# Substitutions in a minibinder against an Orn/DAP/Arg decarboxylase 2 N-terminal domain-containing protein

The target was the Orn/DAP/Arg decarboxylase 2 N-terminal domain-containing protein from a Rickettsiales bacterium.

Target sequence: MNIYNYSTFEISNLEQINSLKKTFKNEKINVIHSFKSLIWQGPFYVKEINKKIDFTKINYIVETNNNLGLIISLIDMGIKKISISNSLDKNVEDKILSIAKKKDVEIYFTKKFKKKKLNFTYKGTQ

Starting binder sequence: DDEISEEEYIYAASNLSSSQRRFAERLNAALEERMNAFVERFLDSSDDLDDDTVERLKRELYRRFPGDFRQYARLVLRYFERQ

The predicted pose of the binder on its target:
């Protein structure tokens, strides 16, 4: 099945992933770690979540968009699936795809996912 | 040794307040622009991305931007400890 066809949910931590697993016990889903969360949590936070994922049940995708330092760092760390912006310079994009292929990191395009937002992200801090 | 364990990193990042998160976001946004400019120039100047070239890129990123995209929570915690 094409990865873009799985139900796709935006998350920012492992607890939200575990919550979704309980809700969708009988189907494989995508969880996208939002770029908004990634940029303050850092690449090691995401690396630790990636280690804990059962990829037979969850496609864990890290949204890096156009942050080239994070893209290179996450590929080097062996994150299995990342999504990038479709607005990157073509020459840069081609080289990223080449590096990712060497490291068996799957590259997807963020805009191709039909993301659903669940109301469990951090929202009541004002 | 200035390294924290990956588990300590997860704990620290999970316990940041909203203001600490926003500070980390601003810090990382400022670093992102410099990192992107460097990575773009490096990739544009490199014809062959063999393993040695990729390793050189990683070493240059590490040298120019030490700790900042690998230990964001640690950097944020150090900042707030000094307040």
């Amino acid at each position: 099945m094409n990865i873009y066809n799985y139900s796709t949910f935006e998350i920012s931590n492992l607890e939200q992933i575990n919550s979704l697993k309980k809700t969708f016990k009988n189907e494989k889903i995508n969880v996208i770690h939002s770029f908004k969360s990634l940029i303050w949590q850092g690449p090691f936070y995401v690396k630790e979540i990636n280690k804990k994922i059962d990829f037979t049940k969850i496609n864990y995708i890290v949204e890096t968009n156009n942050n080239l330092g994070l893209i290179i760092s996450l590929i080097d760390m062996g994150i299995k699936k990342i999504s990038i912006s479709n607005s990157l310079d073509k020459n840069v994009e081609d080289k990223i795809l080449s590096i990712a292929k060497k490291k068996d990191v799957e590259i997807y395009f963020t805009k191709k996912f039909k993301k659903k937002k669940l109301n469990f992200t951090y929202k009541g801090t004002q | 040794d200035d390294e924290i364990s990956e588990e300590e990193y997860i704990y620290a990042a999970s316990n940041l307040s909203s203001s600490q998160r926003r500070f980390a976001e601003r810090l990382n946004a400022a670093l992102e622009e410099r990192m992107n400019a460097f990575v773009e120039r490096f990739l544009d100047s490199s014809d062959d991305l063999d393993d040695d070239t990729v390793e050189r890129l990683k070493r240059e990123l590490y040298r120019r931007f030490p700790g900042d995209f690998r230990q964001y929570a640690r950097l944020v915690l150090r900042y707030f400890e000094r307040q």

Nothing was measured experimentally; all structures and effects on binding are computational predictions.

## p.Asn36Leu + p.Val39Arg + p.Phe69Leu

In the starting binder, Asn36 and Val39 of helix 2 rested against target Leu68, and Asn36 hydrogen-bonded to the target backbone at Asn66 and Leu68. Phe69, in helix 4, contacted target Pro43 and Ser73. Replacing them with leucine, arginine and leucine, respectively, was predicted to be damaging, so the starting design remained the baseline. The variant could not be placed reliably on the target, leaving no contacts to explain the result.

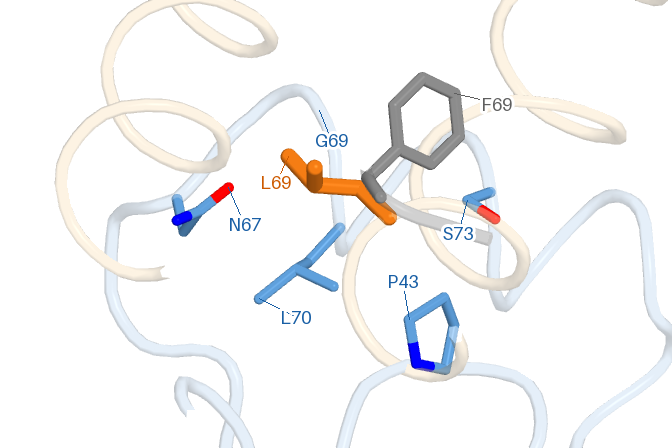
Close-up of p.Phe69Leu, with the variant laid onto the earlier pose, the old side chain gray, the new one orange, and target Pro43, Asn67, Gly69, Leu70 and Ser73 blue. Here and below, any dashes link polar atoms that lie close in one sampled model; a bond that most other predictions lack is treated as absent in the text.

## p.Ala29Arg

Binder Ala29, in helix 2, had no stable contact with the target. Arginine at this position came out ahead in the prediction and entered the baseline. It only grazed target Phe35 and Ile39, although its longer side chain may have begun to cover that hydrophobic patch. Elsewhere, binder Glu55 exchanged an unfavorable approach to target Asp76 for a salt bridge with target Lys103, which may also have contributed.

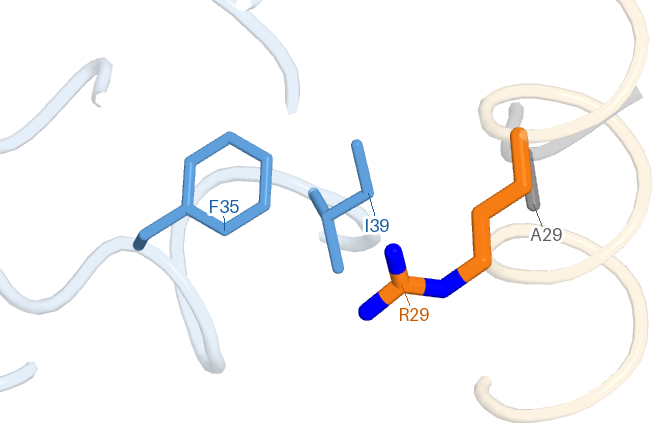
The p.Ala29Arg substitution beside target Phe35 and Ile39.

## p.Ala13Val + p.Ser14Asp + p.Leu49Ile

In binder helix 1, Ala13 lightly touched target Trp40, Gln41 and Tyr45, and Ser14 just reached the same tyrosine. Loop residue Leu49 lay against target Lys95 and Ile99. Changing them to valine, aspartate and isoleucine was expected to help, and all three were carried forward.

Val13 packed against the residues that alanine had only brushed, and Asp14 hydrogen-bonded to target Tyr45. Ile49 kept the loop's packing, with a backbone hydrogen bond to target Lys102, while binder Ile10 gained contact with target Lys52. A closer fit around the target tyrosine is a plausible reason, but no substitution was tested alone.

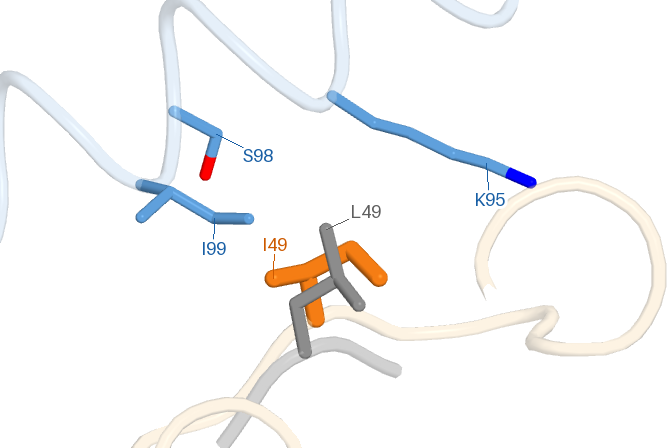
The p.Leu49Ile substitution with target Lys95, Ser98 and Ile99.

## p.Ile10Val + p.Asp14Gln + p.Arg70Glu

This variant shortened binder Ile10, which touched target Tyr45, Glu48 and Lys52, and neutralized Asp14, the hydrogen-bond partner of target Tyr45. It also reversed the charge of Arg70, a helix 4 residue against target Met77. The combination came out behind in the prediction and was dropped. Val10 no longer reached the lysine, Gln14 touched the tyrosine without a hydrogen bond, and Glu70 had no lasting contact. Any of these losses could have mattered.

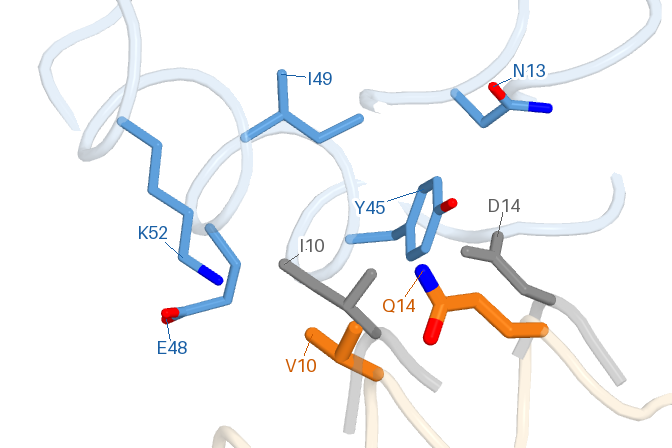
The p.Ile10Val + p.Asp14Gln substitutions near target Tyr45, Glu48, Ile49 and Lys52.

## p.Tyr9Trp + p.Asp50Ala + p.Phe69Arg

Binder Tyr9, in helix 1, lay against target Phe44 and Tyr45, loop residue Asp50 skimmed target Lys102, and Phe69 contacted target Pro43, Leu70 and Ser73. Tryptophan, alanine and arginine in their places were predicted to be tolerated, without displacing the baseline. Trp9 additionally reached target Glu48, Ala50 stayed peripheral, and Arg69 retained only the proline contact. Binder Glu6 lost its salt bridge to target Lys51. Gains and losses may have cancelled.

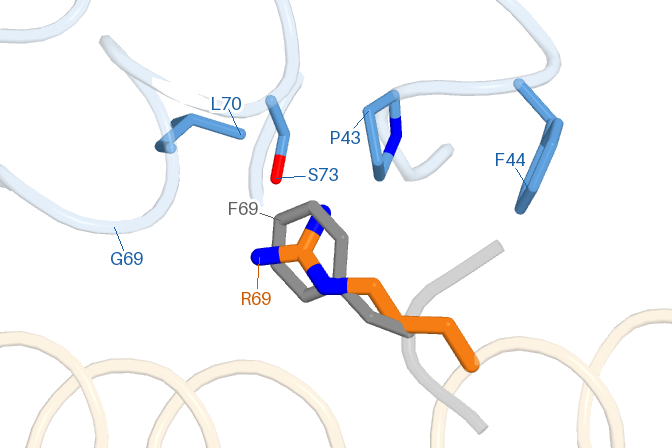
The p.Phe69Arg substitution among target Pro43, Phe44, Leu70 and Ser73.

## p.Arg29Trp

Binder Arg29, by now resting on target Ile39, was changed to tryptophan. The prediction was essentially unchanged, and arginine stayed. The indole ring covered both target Phe35 and Ile39, and binder Glu32 gained a hydrogen bond to the backbone of target Leu70. The similar showing of two large side chains suggested that reach mattered more than charge at position 29.

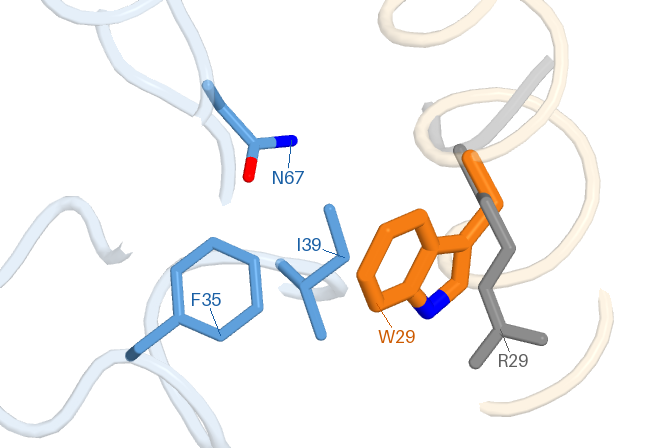
The p.Arg29Trp substitution with target Phe35, Ile39 and Asn67.

## p.Phe69Ile

Isoleucine replaced binder Phe69, whose ring sat against target Pro43, Leu70 and Ser73. The variant came out level in the prediction and was not adopted. Ile69 made only glancing contact with target Ser73 and Met77, implying that the ring's packing had contributed little.

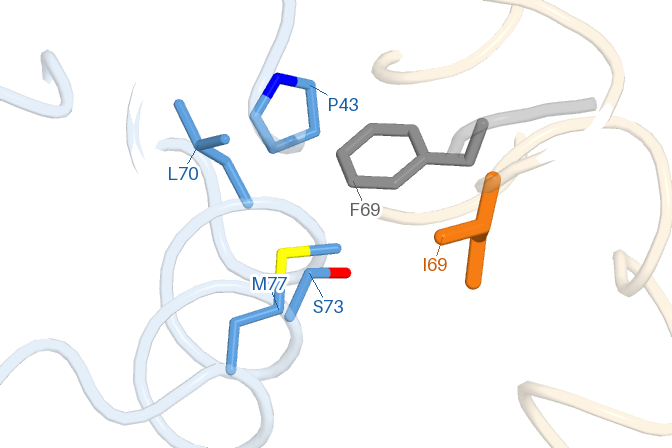
The p.Phe69Ile substitution near target Pro43, Leu70, Ser73 and Met77.

## p.Glu25Ile

Binder Glu25, a helix 2 residue leaning on target Ile39, became isoleucine. This was expected to hurt, so glutamate was retained. Ile25 touched both target Ile39 and Trp40, while binder Phe69 lost contact with target Pro43. The branched side chain may have shifted how the binder sat, but the local contacts did not explain the decline.

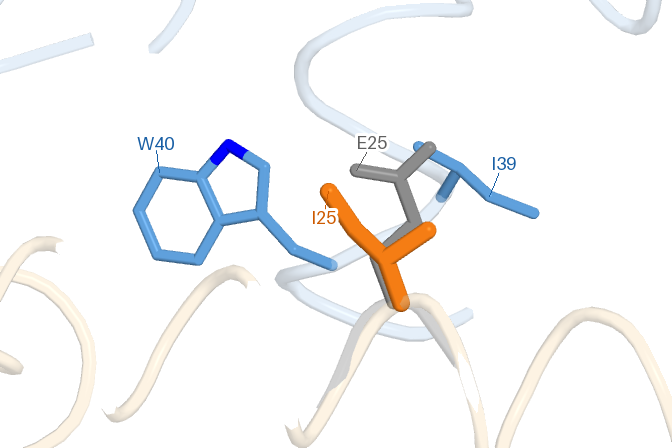
The p.Glu25Ile substitution beside target Ile39 and Trp40.

## p.Asp14Glu + p.Glu25Arg + p.Asp50Glu

Binder Asp14, hydrogen-bonded to target Tyr45, and Asp50, at the fringe of target Lys102, were lengthened to glutamate. Glu25, against target Ile39, became arginine. The prediction put this variant behind the baseline, which stood.

Both new glutamates preserved the earlier contacts, and Arg25 added target Trp40, but binder Ile10 lost target Lys52. The result was consistent with a preference for glutamate at position 25, although the accompanying substitutions prevented firm attribution.

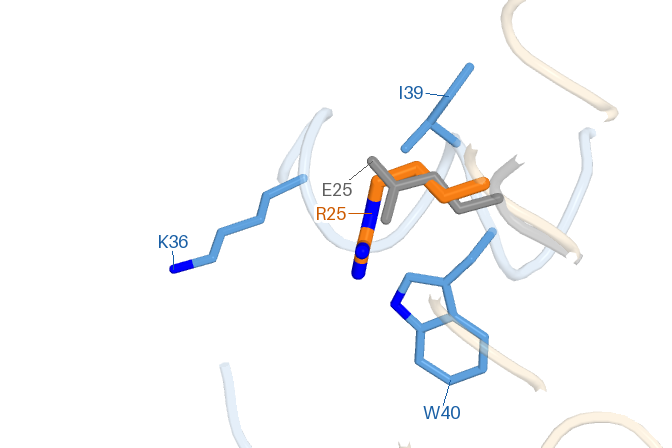
The p.Glu25Arg substitution with target Lys36, Ile39 and Trp40.

## p.Leu57Ile

Binder Leu57, which packed from helix 3 against target Ile72, was exchanged for its isomer. The substitution was predicted to be severely damaging and was discarded. Ile57 still touched the same residue, and binder Phe69 moved from target Ser73 to Phe44, changes too modest to explain the effect. Isoleucine branches closer to the backbone and suits helices less well than leucine, so it may have disturbed the binder's own packing.

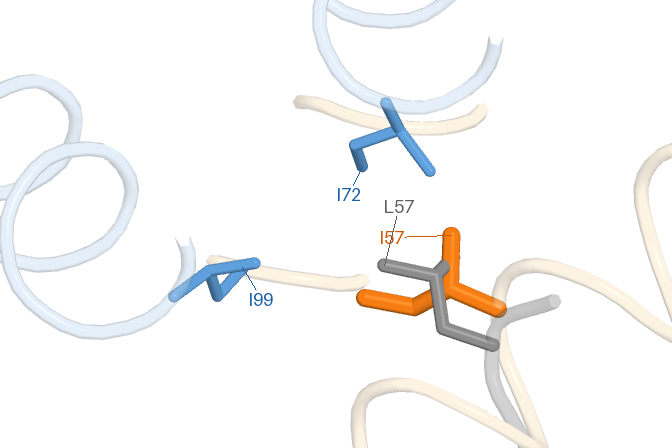
The p.Leu57Ile substitution near target Ile72 and Ile99.

## p.Phe69His

Histidine took the place of binder Phe69, the neighbor of target Pro43, Leu70 and Ser73. It was expected neither to help nor to hurt, and the baseline was kept. His69 contacted target Pro43 and Met77, while binder Tyr72 lost its packing against target Gln41 and Gly42. Position 69 again appeared to accept quite different chemistries.

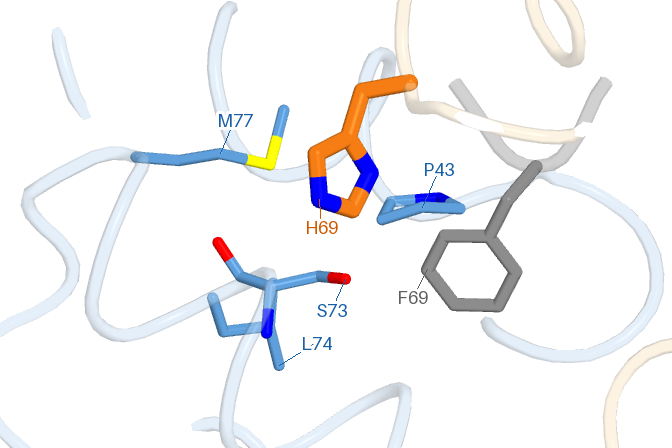
The p.Phe69His substitution, with the old binder laid onto the new pose, near target Pro43, Ser73, Leu74 and Met77.

## p.Glu25Met + p.Ser46Val + p.Ile49Glu

Binder Glu25 touched target Ile39. In the loop, Ser46 made a backbone hydrogen bond to target Lys95, and Ile49 lay on target Lys95 and Ile99. With methionine, valine and glutamate at these positions, the variant fell behind in the prediction and was set aside.

Met25 added target Trp40, Val46 preserved the backbone bond, and Glu49 gained a hydrogen bond to target Ser98. Placing a carboxylate against hydrophobic target Ile99 may have cost more than that bond returned, though removing Glu25 was another possible cause.

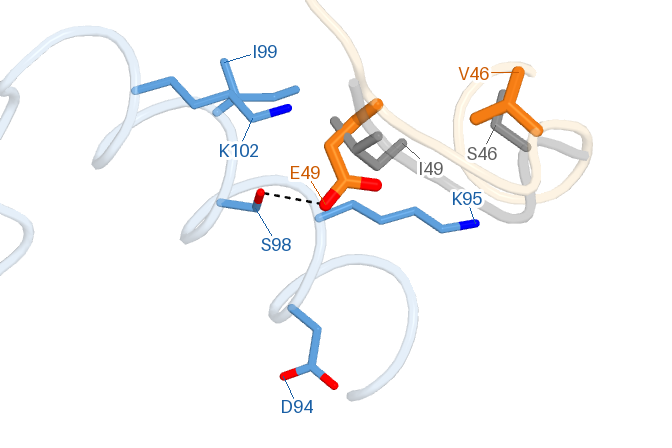
The p.Ser46Val + p.Ile49Glu substitutions with target Asp94, Lys95, Ser98, Ile99 and Lys102.

## p.Asp47Trp + p.Glu55Asp + p.Tyr72Ile

Binder loop residue Asp47 brushed target Lys95, and Glu55 of helix 3 formed a salt bridge with target Lys103. Tyr72, in helix 4, covered target Gln41, Gly42 and Pro43 and hydrogen-bonded to the glycine backbone. Their replacement by tryptophan, aspartate and isoleucine was predicted to be tolerated but was not carried forward. Trp47 and Ile72 made no persistent contacts, and the shorter Asp55 scarcely reached the lysine. The lost interactions therefore seemed dispensable.

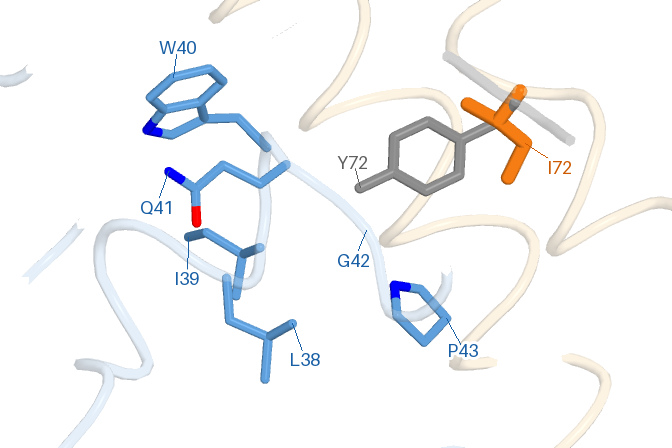
The p.Tyr72Ile substitution beside the target segment from Leu38 to Pro43.

## p.Arg70Gln

Binder Arg70, lying against target Met77, was changed to glutamine. This made no appreciable difference to the prediction, and the baseline held. Gln70 only grazed target Phe44, suggesting that neither the positive charge nor the methionine contact was needed.

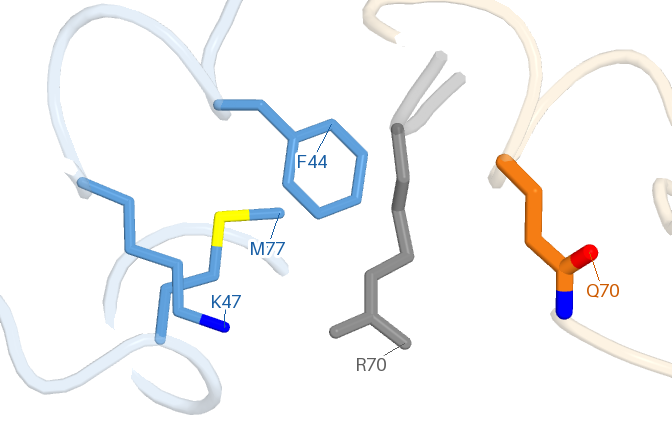
The p.Arg70Gln substitution near target Phe44, Lys47 and Met77.

## p.Glu32Val

Valine replaced binder Glu32, which sat in helix 2 in loose contact with target Phe35, Ile39, Asn67 and Leu70. The substitution was predicted to be advantageous and joined the baseline.

Val32 settled against target Asn67. One helical turn away, binder Asn36 gained hydrogen bonds to that asparagine and to the backbone of target Gly69, although binder Glu6 lost its salt bridge with target Lys51. Removing an unpaired charge from largely hydrophobic surroundings probably allowed helix 2 to fit more closely.

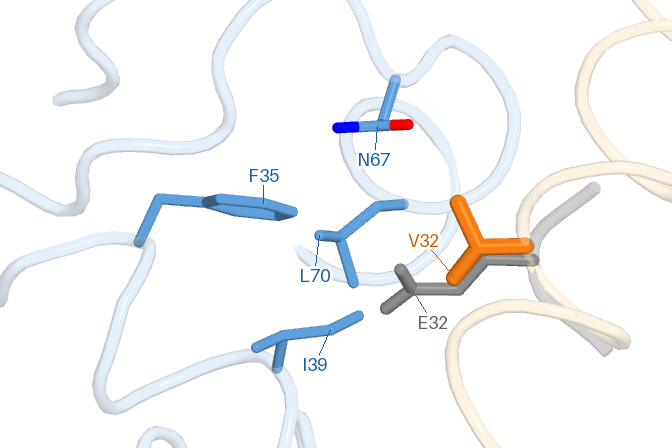
The p.Glu32Val substitution among target Phe35, Ile39, Asn67 and Leu70.

## p.Ala24Ser + p.Leu61Phe + p.Tyr62Arg

Binder Ala24, in helix 2, made marginal contact with target Ile39 and Trp40. In helix 3, Leu61 touched target Ile72 and Tyr62 had no regular partner. The variant with serine, phenylalanine and arginine at these sites came out ahead in the prediction and became the baseline.

Ser24 hydrogen-bonded to the backbone of target Trp40, as binder Asn28 now did too. The larger Phe61 spanned target Ile72 and Ser73, and Arg62 formed a salt bridge with target Asp76. Each side chain plausibly complemented its surroundings, but their contributions could not be separated.

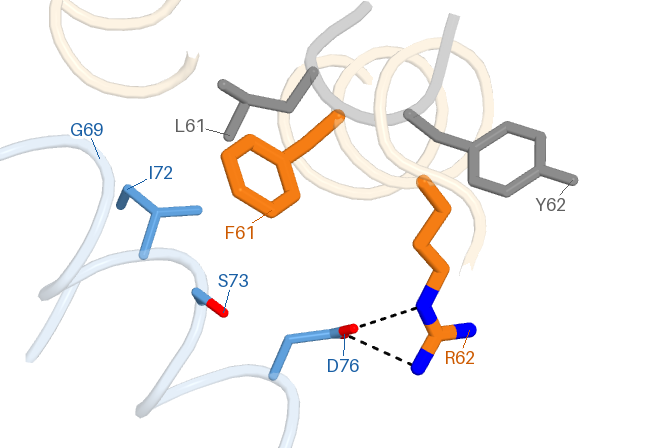
The p.Leu61Phe + p.Tyr62Arg substitutions with target Gly69, Ile72, Ser73 and Asp76.

## p.Ser24Arg + p.Val32Ile + p.Asp51Lys

Binder Ser24, bonded to the backbone of target Trp40, and Val32, against target Asn67, were both enlarged. Asp51, which paired with target Lys102 from helix 3, became lysine. Together the substitutions were expected to hurt, and none was kept. Arg24 hydrogen-bonded to the target backbone at Trp40 and Gln41, and Ile32 maintained its packing, but Lys51 lost the salt bridge. Charge reversal beside a target lysine was a likely liability, though it was not isolated.

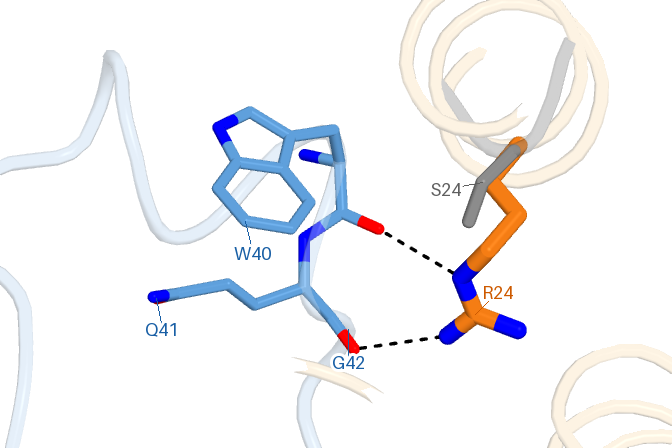
The p.Ser24Arg substitution beside target Trp40, Gln41 and Gly42.

## p.Lys58Ile

Binder Lys58, in helix 3, lay close to the like charge of target Lys103. Replacing it with isoleucine was predicted to be advantageous, giving a new baseline. Ile58 packed against target Asp76, while binder Glu55 lost its salt bridge to target Lys103. Relief of the repulsion between the lysines, together with the new packing, probably outweighed that loss.

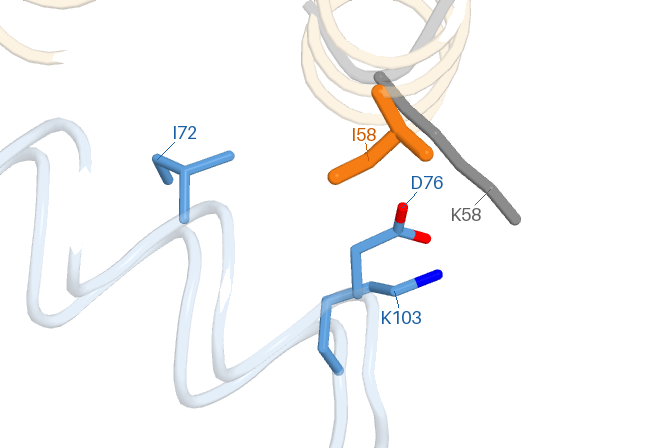
The p.Lys58Ile substitution with target Ile72, Asp76 and Lys103.

## p.Glu25Arg + p.Val32Thr + p.Asp68Ala

In this baseline, binder Glu25 contacted target Ile39 and Trp40, Val32 rested on target Asn67, and loop residue Asp68 skimmed target Phe44. Changing them to arginine, threonine and alanine was predicted to be damaging, and the baseline was retained.

Arg25 kept the same partners, Thr32 traded packing for a hydrogen bond to target Asn67, and Ala68 had no stable contact. Binder Asn36 lost its own bond to that asparagine, and binder Asn28 lost its bond to the backbone of target Trp40. Disruption of this helix 2 network may explain the result, without singling out one substitution.

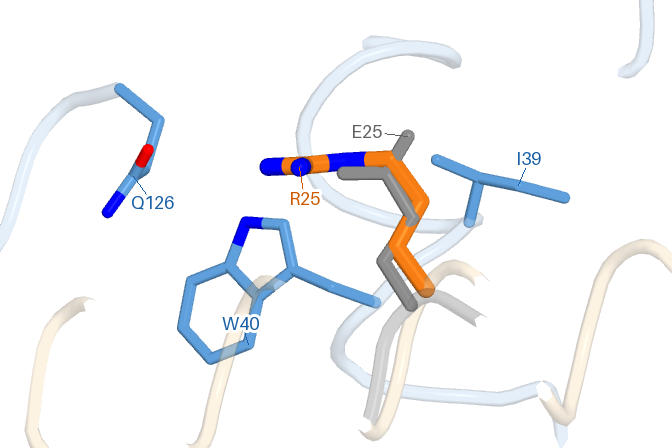
The p.Glu25Arg substitution near target Ile39, Trp40 and Gln126.

## The resulting design

The best design carried p.Ala13Val + p.Ser14Asp + p.Ala24Ser + p.Ala29Arg + p.Glu32Val + p.Leu49Ile + p.Lys58Ile + p.Leu61Phe + p.Tyr62Arg. It came out far ahead of the starting binder in the prediction, and its interface was modelled with confidence.

Final binder sequence: DDEISEEEYIYAVDNLSSSQRRFSERLNRALVERMNAFVERFLDSSDDIDDDTVERLIREFRRRFPGDFRQYARLVLRYFERQ

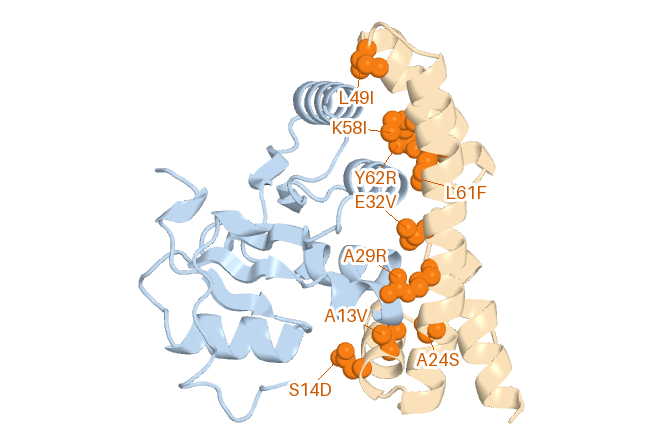
The whole final complex, with the target pale blue, the binder pale orange and side chains that differ from the start as orange spheres.

## What the predictions favored

Around target Tyr45, the predictions favored a helix 1 with hydrophobic Ile10 and Val13 and a hydrogen-bonding Asp14, although these were examined only in combinations. Along helix 2, they favored a large side chain at position 29 over target Ile39, and compact, nonpolar Val32 against target Asn67. Binder Ser24, Asn28 and Asn36 supplied short polar groups that bonded to the target backbone.

On the other side of the site, the preferred design placed hydrophobic Ile49 against target Ile99, and Leu57 and Phe61 against target Ile72. Its charges complemented the target's, with binder Asp51 facing target Lys102, binder Arg62 facing target Asp76, and uncharged Ile58 replacing a lysine near target Lys103. Binder positions 69, 70 and 72 each accepted some substitutions without benefit.

The predictions most strongly disfavored isoleucine at binder position 57. They also argued for keeping Glu25, since every variant that replaced it fell behind, even when it gained contact with target Trp40; only isoleucine was tested there alone. Combined substitutions gave weaker grounds for avoiding an acid at binder position 49, a base at position 51, and changes that broke the hydrogen bonds of binder Asn28 and Asn36.